A nanobody against dephospho-CoA kinase, edit by edit

A glutamate, set in a helix between a tyrosine and a tryptophan, marked the site where this nanobody met dephospho-CoA kinase from Bacteroidales. Structures and outcomes alike were computed, with each edit judged from a predicted interface and nothing measured. Numbering runs sequentially along each chain, without an antibody scheme.

The target, possibly one domain of the enzyme: MSIKIGITGGIGSGKTFICKIIEHLGYPVFYSDDVARSITETDDSVIDSIKKYFGEKIYFGRKLNRKLLASIVFNDKSKLKMLNSIIHPAVASYFEEWCKLNSHHKLVFKEAAILFESGAYKQLDKNILVTAPLGIRIKRVMERDGVGEQAVKERVKNQMPEDEKIKLADFVIINDSEHLIVPQVINIIESVLK

The starting nanobody: QVQLVESGGGLVQAGDSLRLSCAASGRTSSIFVVAWFRQAPGKEREFVAAISWRYGFTYYADSVRGRFTISKDNAKNTVNLRMNSLKSEDTAIYYCAAADDLDHLGPNSLEEYDYWGQGTQVTVSS

Backbone model:
Amino acid sequence: MSIKIGITGGIGSGKTFICKIIEHLGYPVFYSDDVARSITETDDSVIDSIKKYFGEKIYFGRKLNRKLLASIVFNDKSKLKMLNSIIHPAVASYFEEWCKLNSHHKLVFKEAAILFESGAYKQLDKNILVTAPLGIRIKRVMERDGVGEQAVKERVKNQMPEDEKIKLADFVIINDSEHLIVPQVINIIESVLK
Amino acid sequence: QVQLVESGGGLVQAGDSLRLSCAASGRTSSIFVVAWFRQAPGKEREFVAAISWRYGFTYYADSVRGRFTISKDNAKNTVNLRMNSLKSEDTAIYYCAAADDLDHLGPNSLEEYDYWGQGTQVTVSS
């Protein structure tokens, strides 16, 4: 039975880069956010549920009008909660099947942006927080997205505070250009395998 | 209680493409995973590719990754193996196999599979 390890990090932490290192080391990674986006256009049950609650005009064929859906849920917390109640159980079902297919691996990894906020960490054995100093994270997002500092600060405010995430995490990886990433990943993997 | 029938084998030249099909019938709702295995003359049966039945996650042997594509046709209860850039080393009898579940051995282990087709010959000439 595989040990299930979560990987998360706030905006600008570089968690996807850590996940690619893990894949290079030979461990499979389930990218929850990619799956969530994909199933809204590929999974008939998910599509039908979204149409039922948000109307058929939110779709053109199988293509979701993501801007329209975002505007609807951004202004209405109960509709955001309803959307998540459709998507999160579906992603969990996909993860369960994926884990069975990868049952011959000793470790499997699940990447998720809102791992702690959603409660998804409770289905996992260990959790890794990828972090960096706030200033570094803000600068990374400004350069990546071409947006101003204040816009990035607002996005940071909407995430769970970093000190709360640290309390929930079993391991922390520091991605700040001064700490070597690969040794941190290897140390965690060796610690879990003991 | 699951029947698997392979089709699409034949003689092709190196570099050609070929498409194998595996038609599943019977109690197909119990299937978790379908795989292709192959056996060349004088060699042991080896794993080629697998696809999970419900959500379509795929797994490939290193020797075929990038050249072969496994897919599922839900309407026809068939699993297809598209084989591109065929080499003489791909010459083998190709078997379709299915399992109701996977234990800790993984999708590439023969022992995990409960149901087997009779095989289809693929011959790649140079």
């Amino acid at each position: 039975m595989s040990i299930k390890i979560g990987i998360t990090g706030g905006i600008g932490s570089g968690k996807t880069f850590i996940c690619k290192i893990i894949e290079h080391l030979g461990y499979p990674v389930f990218y929850s956010d990619d799956v969530a986006r994909s199933i809204t256009e590929t999974d008939d049950s998910v599509i039908d549920s979204i149409k039922k609650y948000f109307g058929e005009k939110i779709y053109f064929g199988r293509k979701l009008n993501r801007k329209l859906l975002a505007s609807i849920v951004f202004n209405d917390k109960s509709k955001l909660k309803m959307l998540n109640s459709i998507i999160h159980p579906a992603v969990a079902s996909y993860f369960e099947e994926w884990c069975k297919l990868n049952s011959h691996h000793k470790l499997v990894f699940k990447e998720a942006a809102i791992l702690f906020e959603s409660g998804a960490y409770k289905q996992l054995d260990k959790n890794i927080l990828v972090t960096a100093p706030l200033g570094i994270r803000i600068k990374r997002v400004m350069e990546r997205d071409g947006v101003g500092e204040q816009a990035v600060k607002e996005r940071v405010k909407n995430q769970m505070p970093e000190d709360e995430k640290i309390k929930l995490a079993d391991f922390v990886i520091i991605n700040d250009s001064e700490h070597l990433i690969v040794p941190q990943v290897i140390n965690i993997i060796e610690s879990v395998l003991k | 209680q699951v029947q698997l029938v392979e089709s699409g084998g034949g003689l092709v030249q190196a570099g050609d493409s070929l498409r194998l099909s595996c038609a599943a019938s019977g109690r197909t709702s119990s299937i978790f995973v379908v795989a292709w295995f192959r056996q060349a003359p004088g060699k042991e049966r080896e794993f080629v590719a697998a696809i999970s039945w419900r959500y379509g996650f795929t797994y490939y042997a290193d020797s075929v990754r990038g050249r072969f594509t496994i897919s599922k046709d839900n309407a026809k209860n068939t699993v297809n193996l598209r084989m591109n850039s065929l080499k003489s080393e791909d010459t083998a009898i190709y078997y379709c196999a299915a399992a109701d579940d996977l234990d800790h051995l993984g999708p590439n282990s023969l022992e995990e599979y409960d149901y087997w087709g009779q095989g289809t010959q693929v011959t790649v000439s140079s």

At the start, the binder's Phe32, Ser52, Tyr55 and Phe57 surrounded that glutamate, Glu97. CDR3 reached the helix's Lys100 and Leu101 and the following loop, at Ser103 and His104.

Round one tried L105K in CDR3, and predicted binding was stronger. Leucine and lysine both only grazed the target's His104, so the contacts did not explain the gain. The edit became part of the running best.

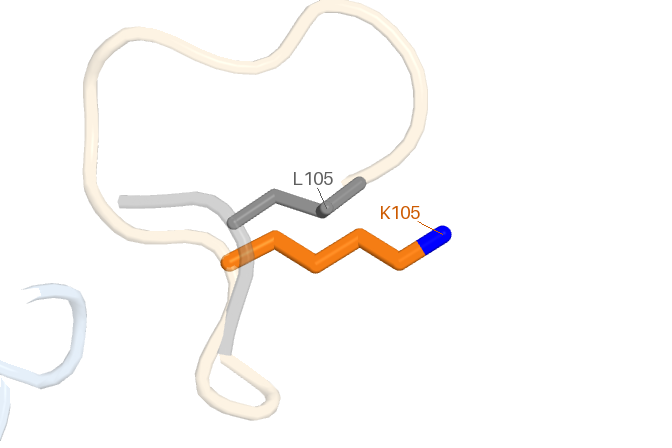
L105K, with the old side chain gray and the new one orange; target residues, blue in these close-ups, are too distant to be drawn here. The close-ups each come from a single predicted structure, whose polar contacts are dashed; the text goes by what most predictions agree on, which may be fewer bonds.

Round two, G106N in CDR3, came out behind in the prediction. Glycine had skimmed the target's Ser103 and His104. Asparagine packed against His104, but the binder's Tyr59 lost its hold on that histidine, and its Asp101 lost a salt bridge to Lys100. The added side chain probably displaced better contacts than it made.

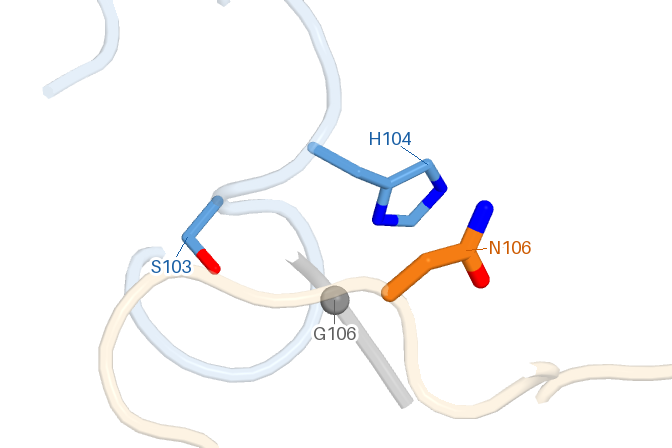
G106N with the target's Ser103 and His104.

With F57R in round three, the design was far less likely to bind, by the model. This CDR2 phenylalanine had rested against the target's Phe30, Tyr94, Glu97 and Trp98, and with arginine no reliable pose emerged. A flexible, charged chain presumably suited this largely aromatic patch poorly.

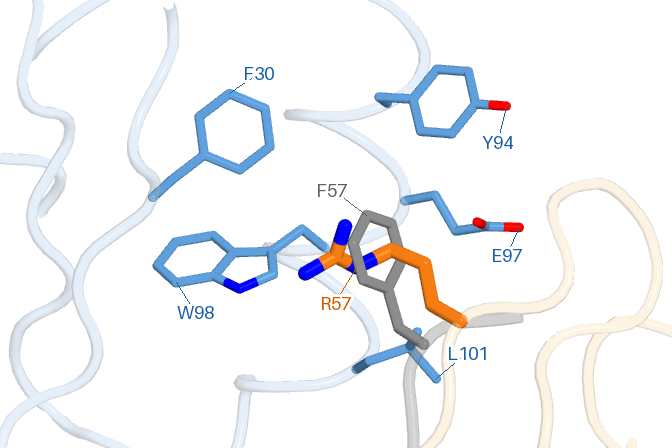
F57R with the target's Phe30, Tyr94, Glu97, Trp98 and Leu101.

In round four, F57H lowered predicted affinity. Histidine hydrogen-bonded to the backbone of the target's Tyr94 and kept most of the packing, while the binder's Tyr59 gained a bond to His105. The smaller, more polar ring missed the target's Phe30, however, and the new bonds apparently did not compensate.

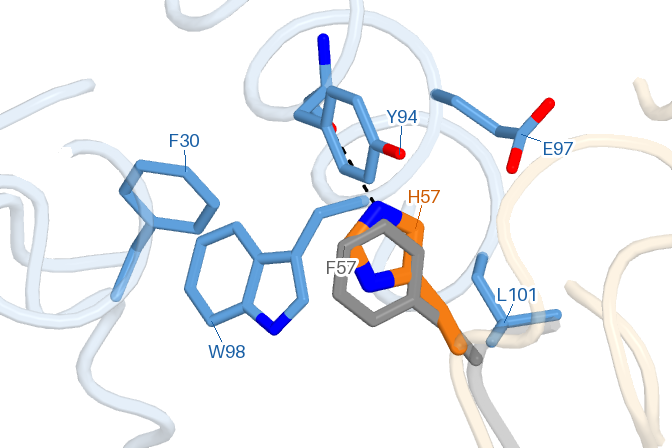
F57H with the target's Phe30, Tyr94, Glu97, Trp98 and Leu101.

Round five brought Y55E in CDR2, which was expected to hurt badly. Tyrosine had lain along the target's Ser93, Tyr94 and Glu97, hydrogen-bonding to Ser93 and, through its backbone, to Glu97. The variant could not be placed with confidence, plausibly because it gave up the ring and put an acid beside an acid.

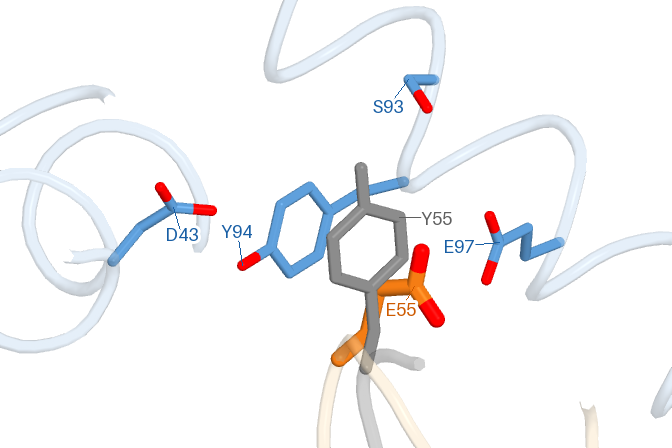
Y55E with the target's Asp43, Ser93, Tyr94 and Glu97.

Predicted affinity fell sharply with F32Y, the CDR1 edit of round six. Tyrosine kept phenylalanine's contacts with the target's Glu97 and Lys100 and added Leu101. The binder's Ser52, Phe57 and Tyr59 also gained Leu101, but Ser52 stopped packing on Glu97 and Tyr59 let go of the target's His104. One hydroxyl seemed enough to shift how the binder sat.

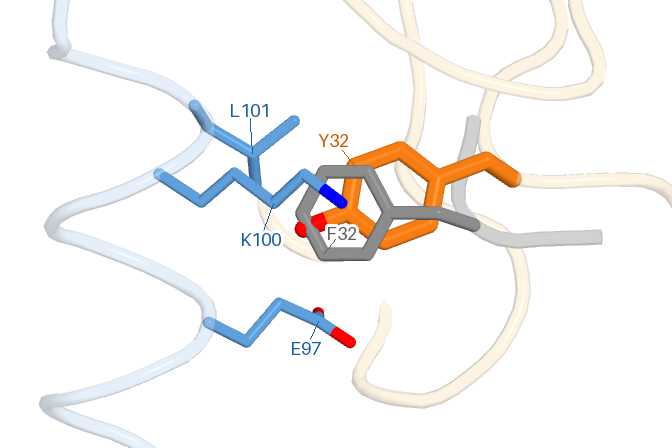
F32Y with the target's Glu97, Lys100 and Leu101.

F32N, in round seven, came out far behind in the prediction. No dependable pose formed. A short amide probably could not replace a nonpolar ring against the carbon stems of the target's Glu97 and Lys100.

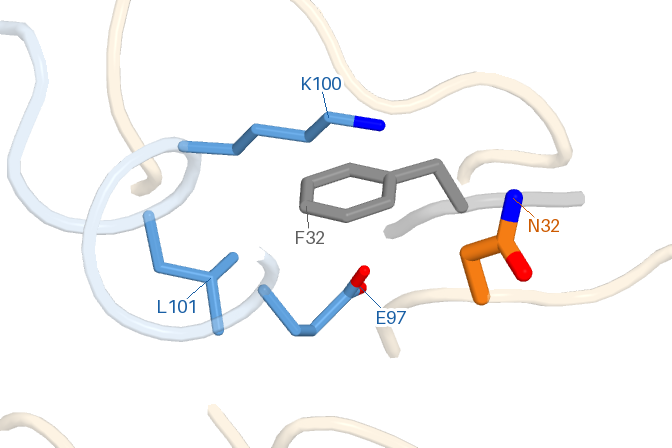
F32N with the target's Glu97, Lys100 and Leu101.

Round eight made L102D in CDR3, and predicted binding weakened. Leucine had packed against the target's Leu101, whereas aspartate found no lasting partner. The binder's Val33, Ser52 and Phe57 picked up Leu101, at the cost of Ser52's packing on Glu97 and Tyr59's contacts with His104. The leucine pair may have held the binder in register.

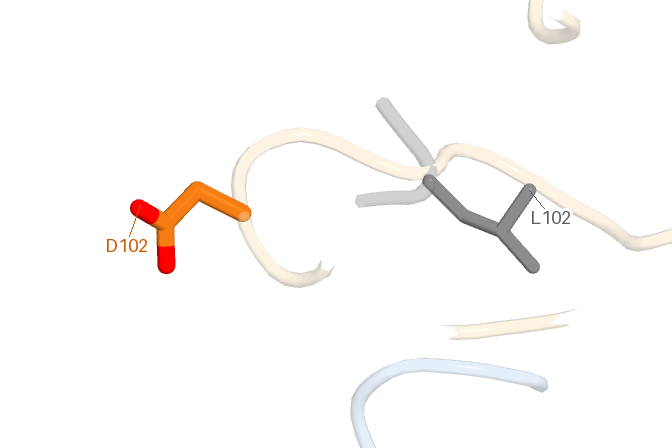
L102D, with the old binder laid onto the new pose and no target residue near enough to draw.

In round nine, F57L left the design less likely to bind, by the model. Leucine kept the target's Tyr94, Glu97 and Trp98 but exchanged Phe30 for Leu101. In CDR3, Leu102 gained packing on Lys100 and Gly106 a backbone bond to Ser103. Even so, hydrophobicity alone seemed insufficient without the ring's reach.

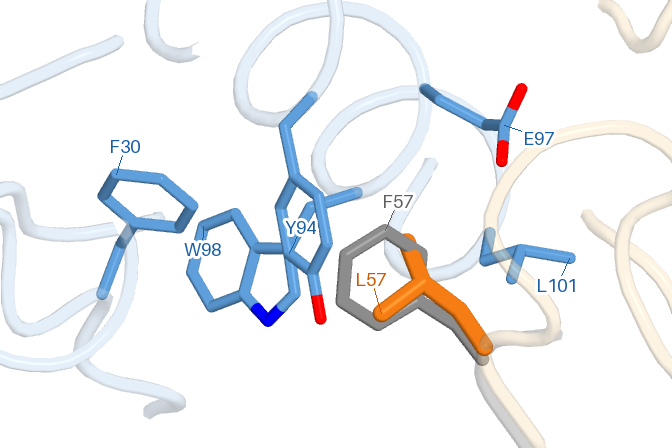
F57L with the target's Phe30, Tyr94, Glu97, Trp98 and Leu101.

Round ten tested S52D in CDR2, and predicted binding was much weaker. Serine had packed against the target's Glu97 and hydrogen-bonded to it; aspartate gave no trustworthy pose. Replacing a hydrogen-bond donor with a second carboxylate likely turned attraction into repulsion.

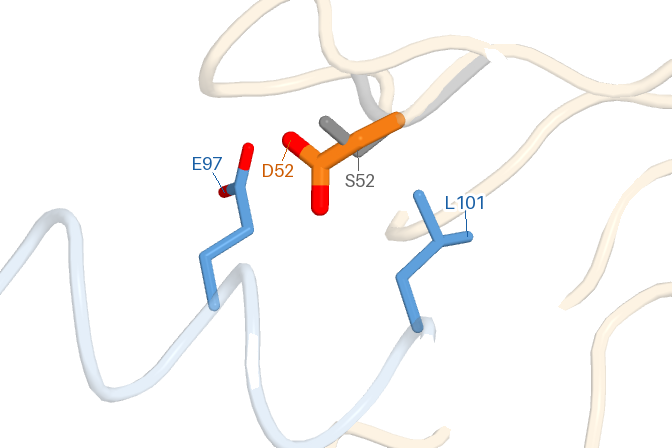
S52D, laid onto the earlier design's pose, with the target's Glu97 and Leu101.

L102E, in round eleven, was expected to hurt. Glutamate packed against the target's Lys100 and formed a salt bridge with it, but gave up Leu101, and the surrounding contacts rearranged just as with aspartate. The new ion pair apparently counted for less than the hydrophobic contact and the seating that went with it.

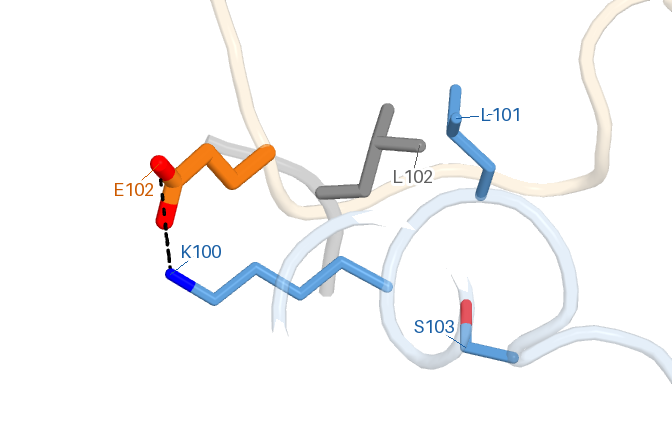
L102E with the target's Lys100, Leu101 and Ser103.

For Y55W in round twelve, predicted affinity dropped steeply. Tyrosine's snug fit along the target's Ser93, Tyr94 and Glu97 gave way to an uncertain pose. Tryptophan was perhaps too bulky there, and it lacked the hydroxyl.

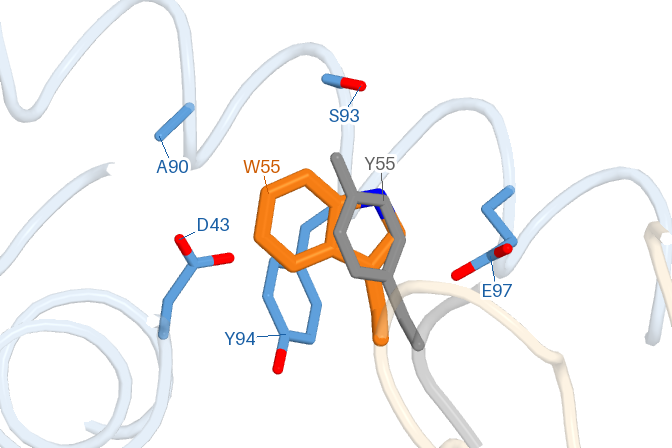
Y55W with the target's Asp43, Ala90, Ser93, Tyr94 and Glu97.

Round thirteen's F57Y came out behind in the prediction. Tyrosine still touched the target's Tyr94 and Trp98 but lost Phe30 and Glu97, as though its hydroxyl kept the ring from settling in. Every replacement here that yielded a pose had lost Phe30.

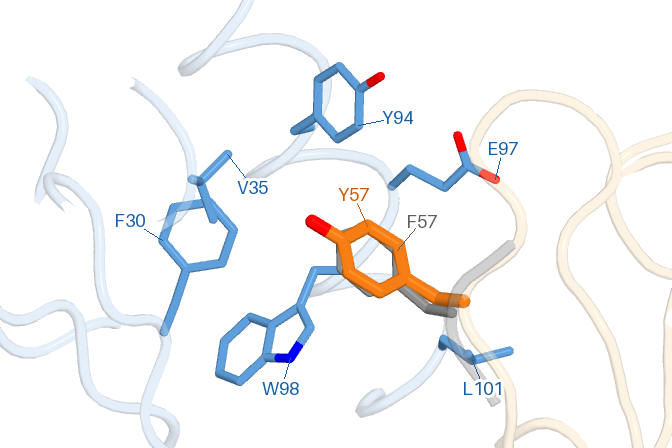
F57Y with the target's Phe30, Val35, Tyr94, Glu97, Trp98 and Leu101.

With S52T in round fourteen, predicted affinity rose. Threonine preserved serine's hydrogen bond and packing with the target's Glu97 and also reached Leu101, as did the binder's Tyr59. The extra methyl probably added nonpolar contact without disturbing the hydroxyl. S52T joined L105K in the running best.

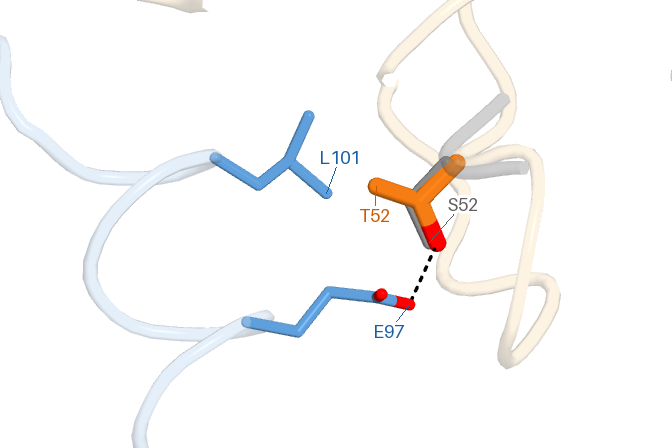
S52T with the target's Glu97 and Leu101.

Round fifteen tried Y55H, and predicted binding was weaker. Histidine retained both hydrogen bonds, to the target's Ser93 and Glu97, but no longer packed on Ser93. The binder's own His104 touched the target's Met1, while its Asp103 lost a backbone bond to Ser103. The smaller ring seemed to reproduce tyrosine's bonds without its full fit.

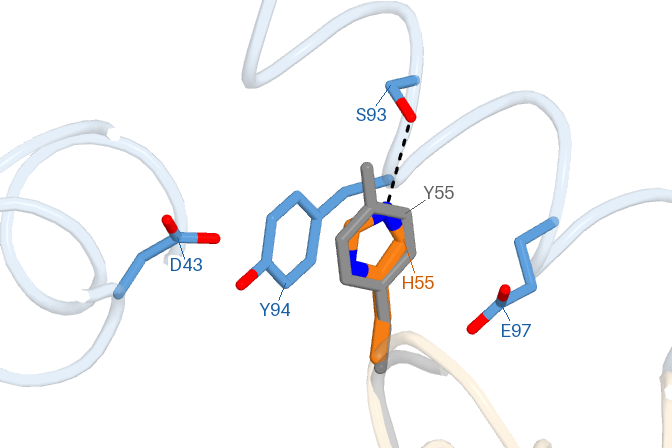
Y55H with the target's Asp43, Ser93, Tyr94 and Glu97.

N108I, a CDR3 edit in round sixteen, came out ahead in the prediction. Asparagine had made no consistent contact, whereas isoleucine packed against the target's His104. The binder's Tyr59 also gained a hydrogen bond to His105, and its Gly106 a backbone bond to Ser103. A nonpolar side chain against the histidine ring plausibly steadied this edge of the interface, and the edit was kept.

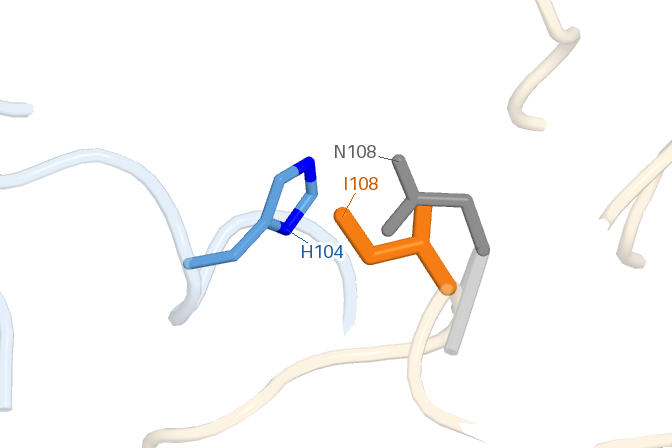
N108I with the target's His104.

The best design overall carried S52T, L105K and N108I. Its interface was confidently modelled, and its predicted binding was far stronger than that of the starting nanobody.

Its sequence: QVQLVESGGGLVQAGDSLRLSCAASGRTSSIFVVAWFRQAPGKEREFVAAITWRYGFTYYADSVRGRFTISKDNAKNTVNLRMNSLKSEDTAIYYCAAADDLDHKGPISLEEYDYWGQGTQVTVSS

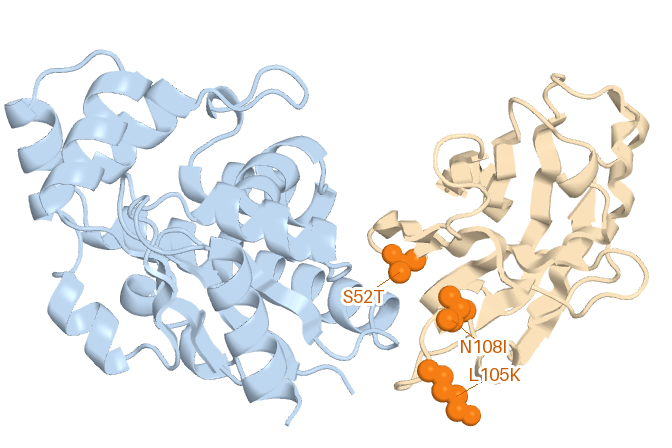
The whole final complex, with the target pale blue, the binder pale orange and the changed side chains as orange spheres.

The predictions favored a binder that enclosed the target's Glu97 with closely fitted rings: phenylalanine at 32 against Lys100, tyrosine at 55 along Ser93 and Tyr94, and phenylalanine at 57 reaching Phe30 and Trp98. Position 52 did best with a small hydroxyl side chain, threonine bonding to Glu97 while touching Leu101. Leucine suited 102 against the target's Leu101, and isoleucine suited 108 against its His104. Glycine was preferred at 106, and lysine at 105 for no evident structural reason. The binder's Tyr59, Asp101, Asp103 and Pro107 also made contacts but were never varied.

The predictions argued against acids at binder positions 52, 55 and 102, against resizing the three rings or adding hydroxyls to the phenylalanines, and against new contacts that came at the expense of Tyr59's hold on the target's His104.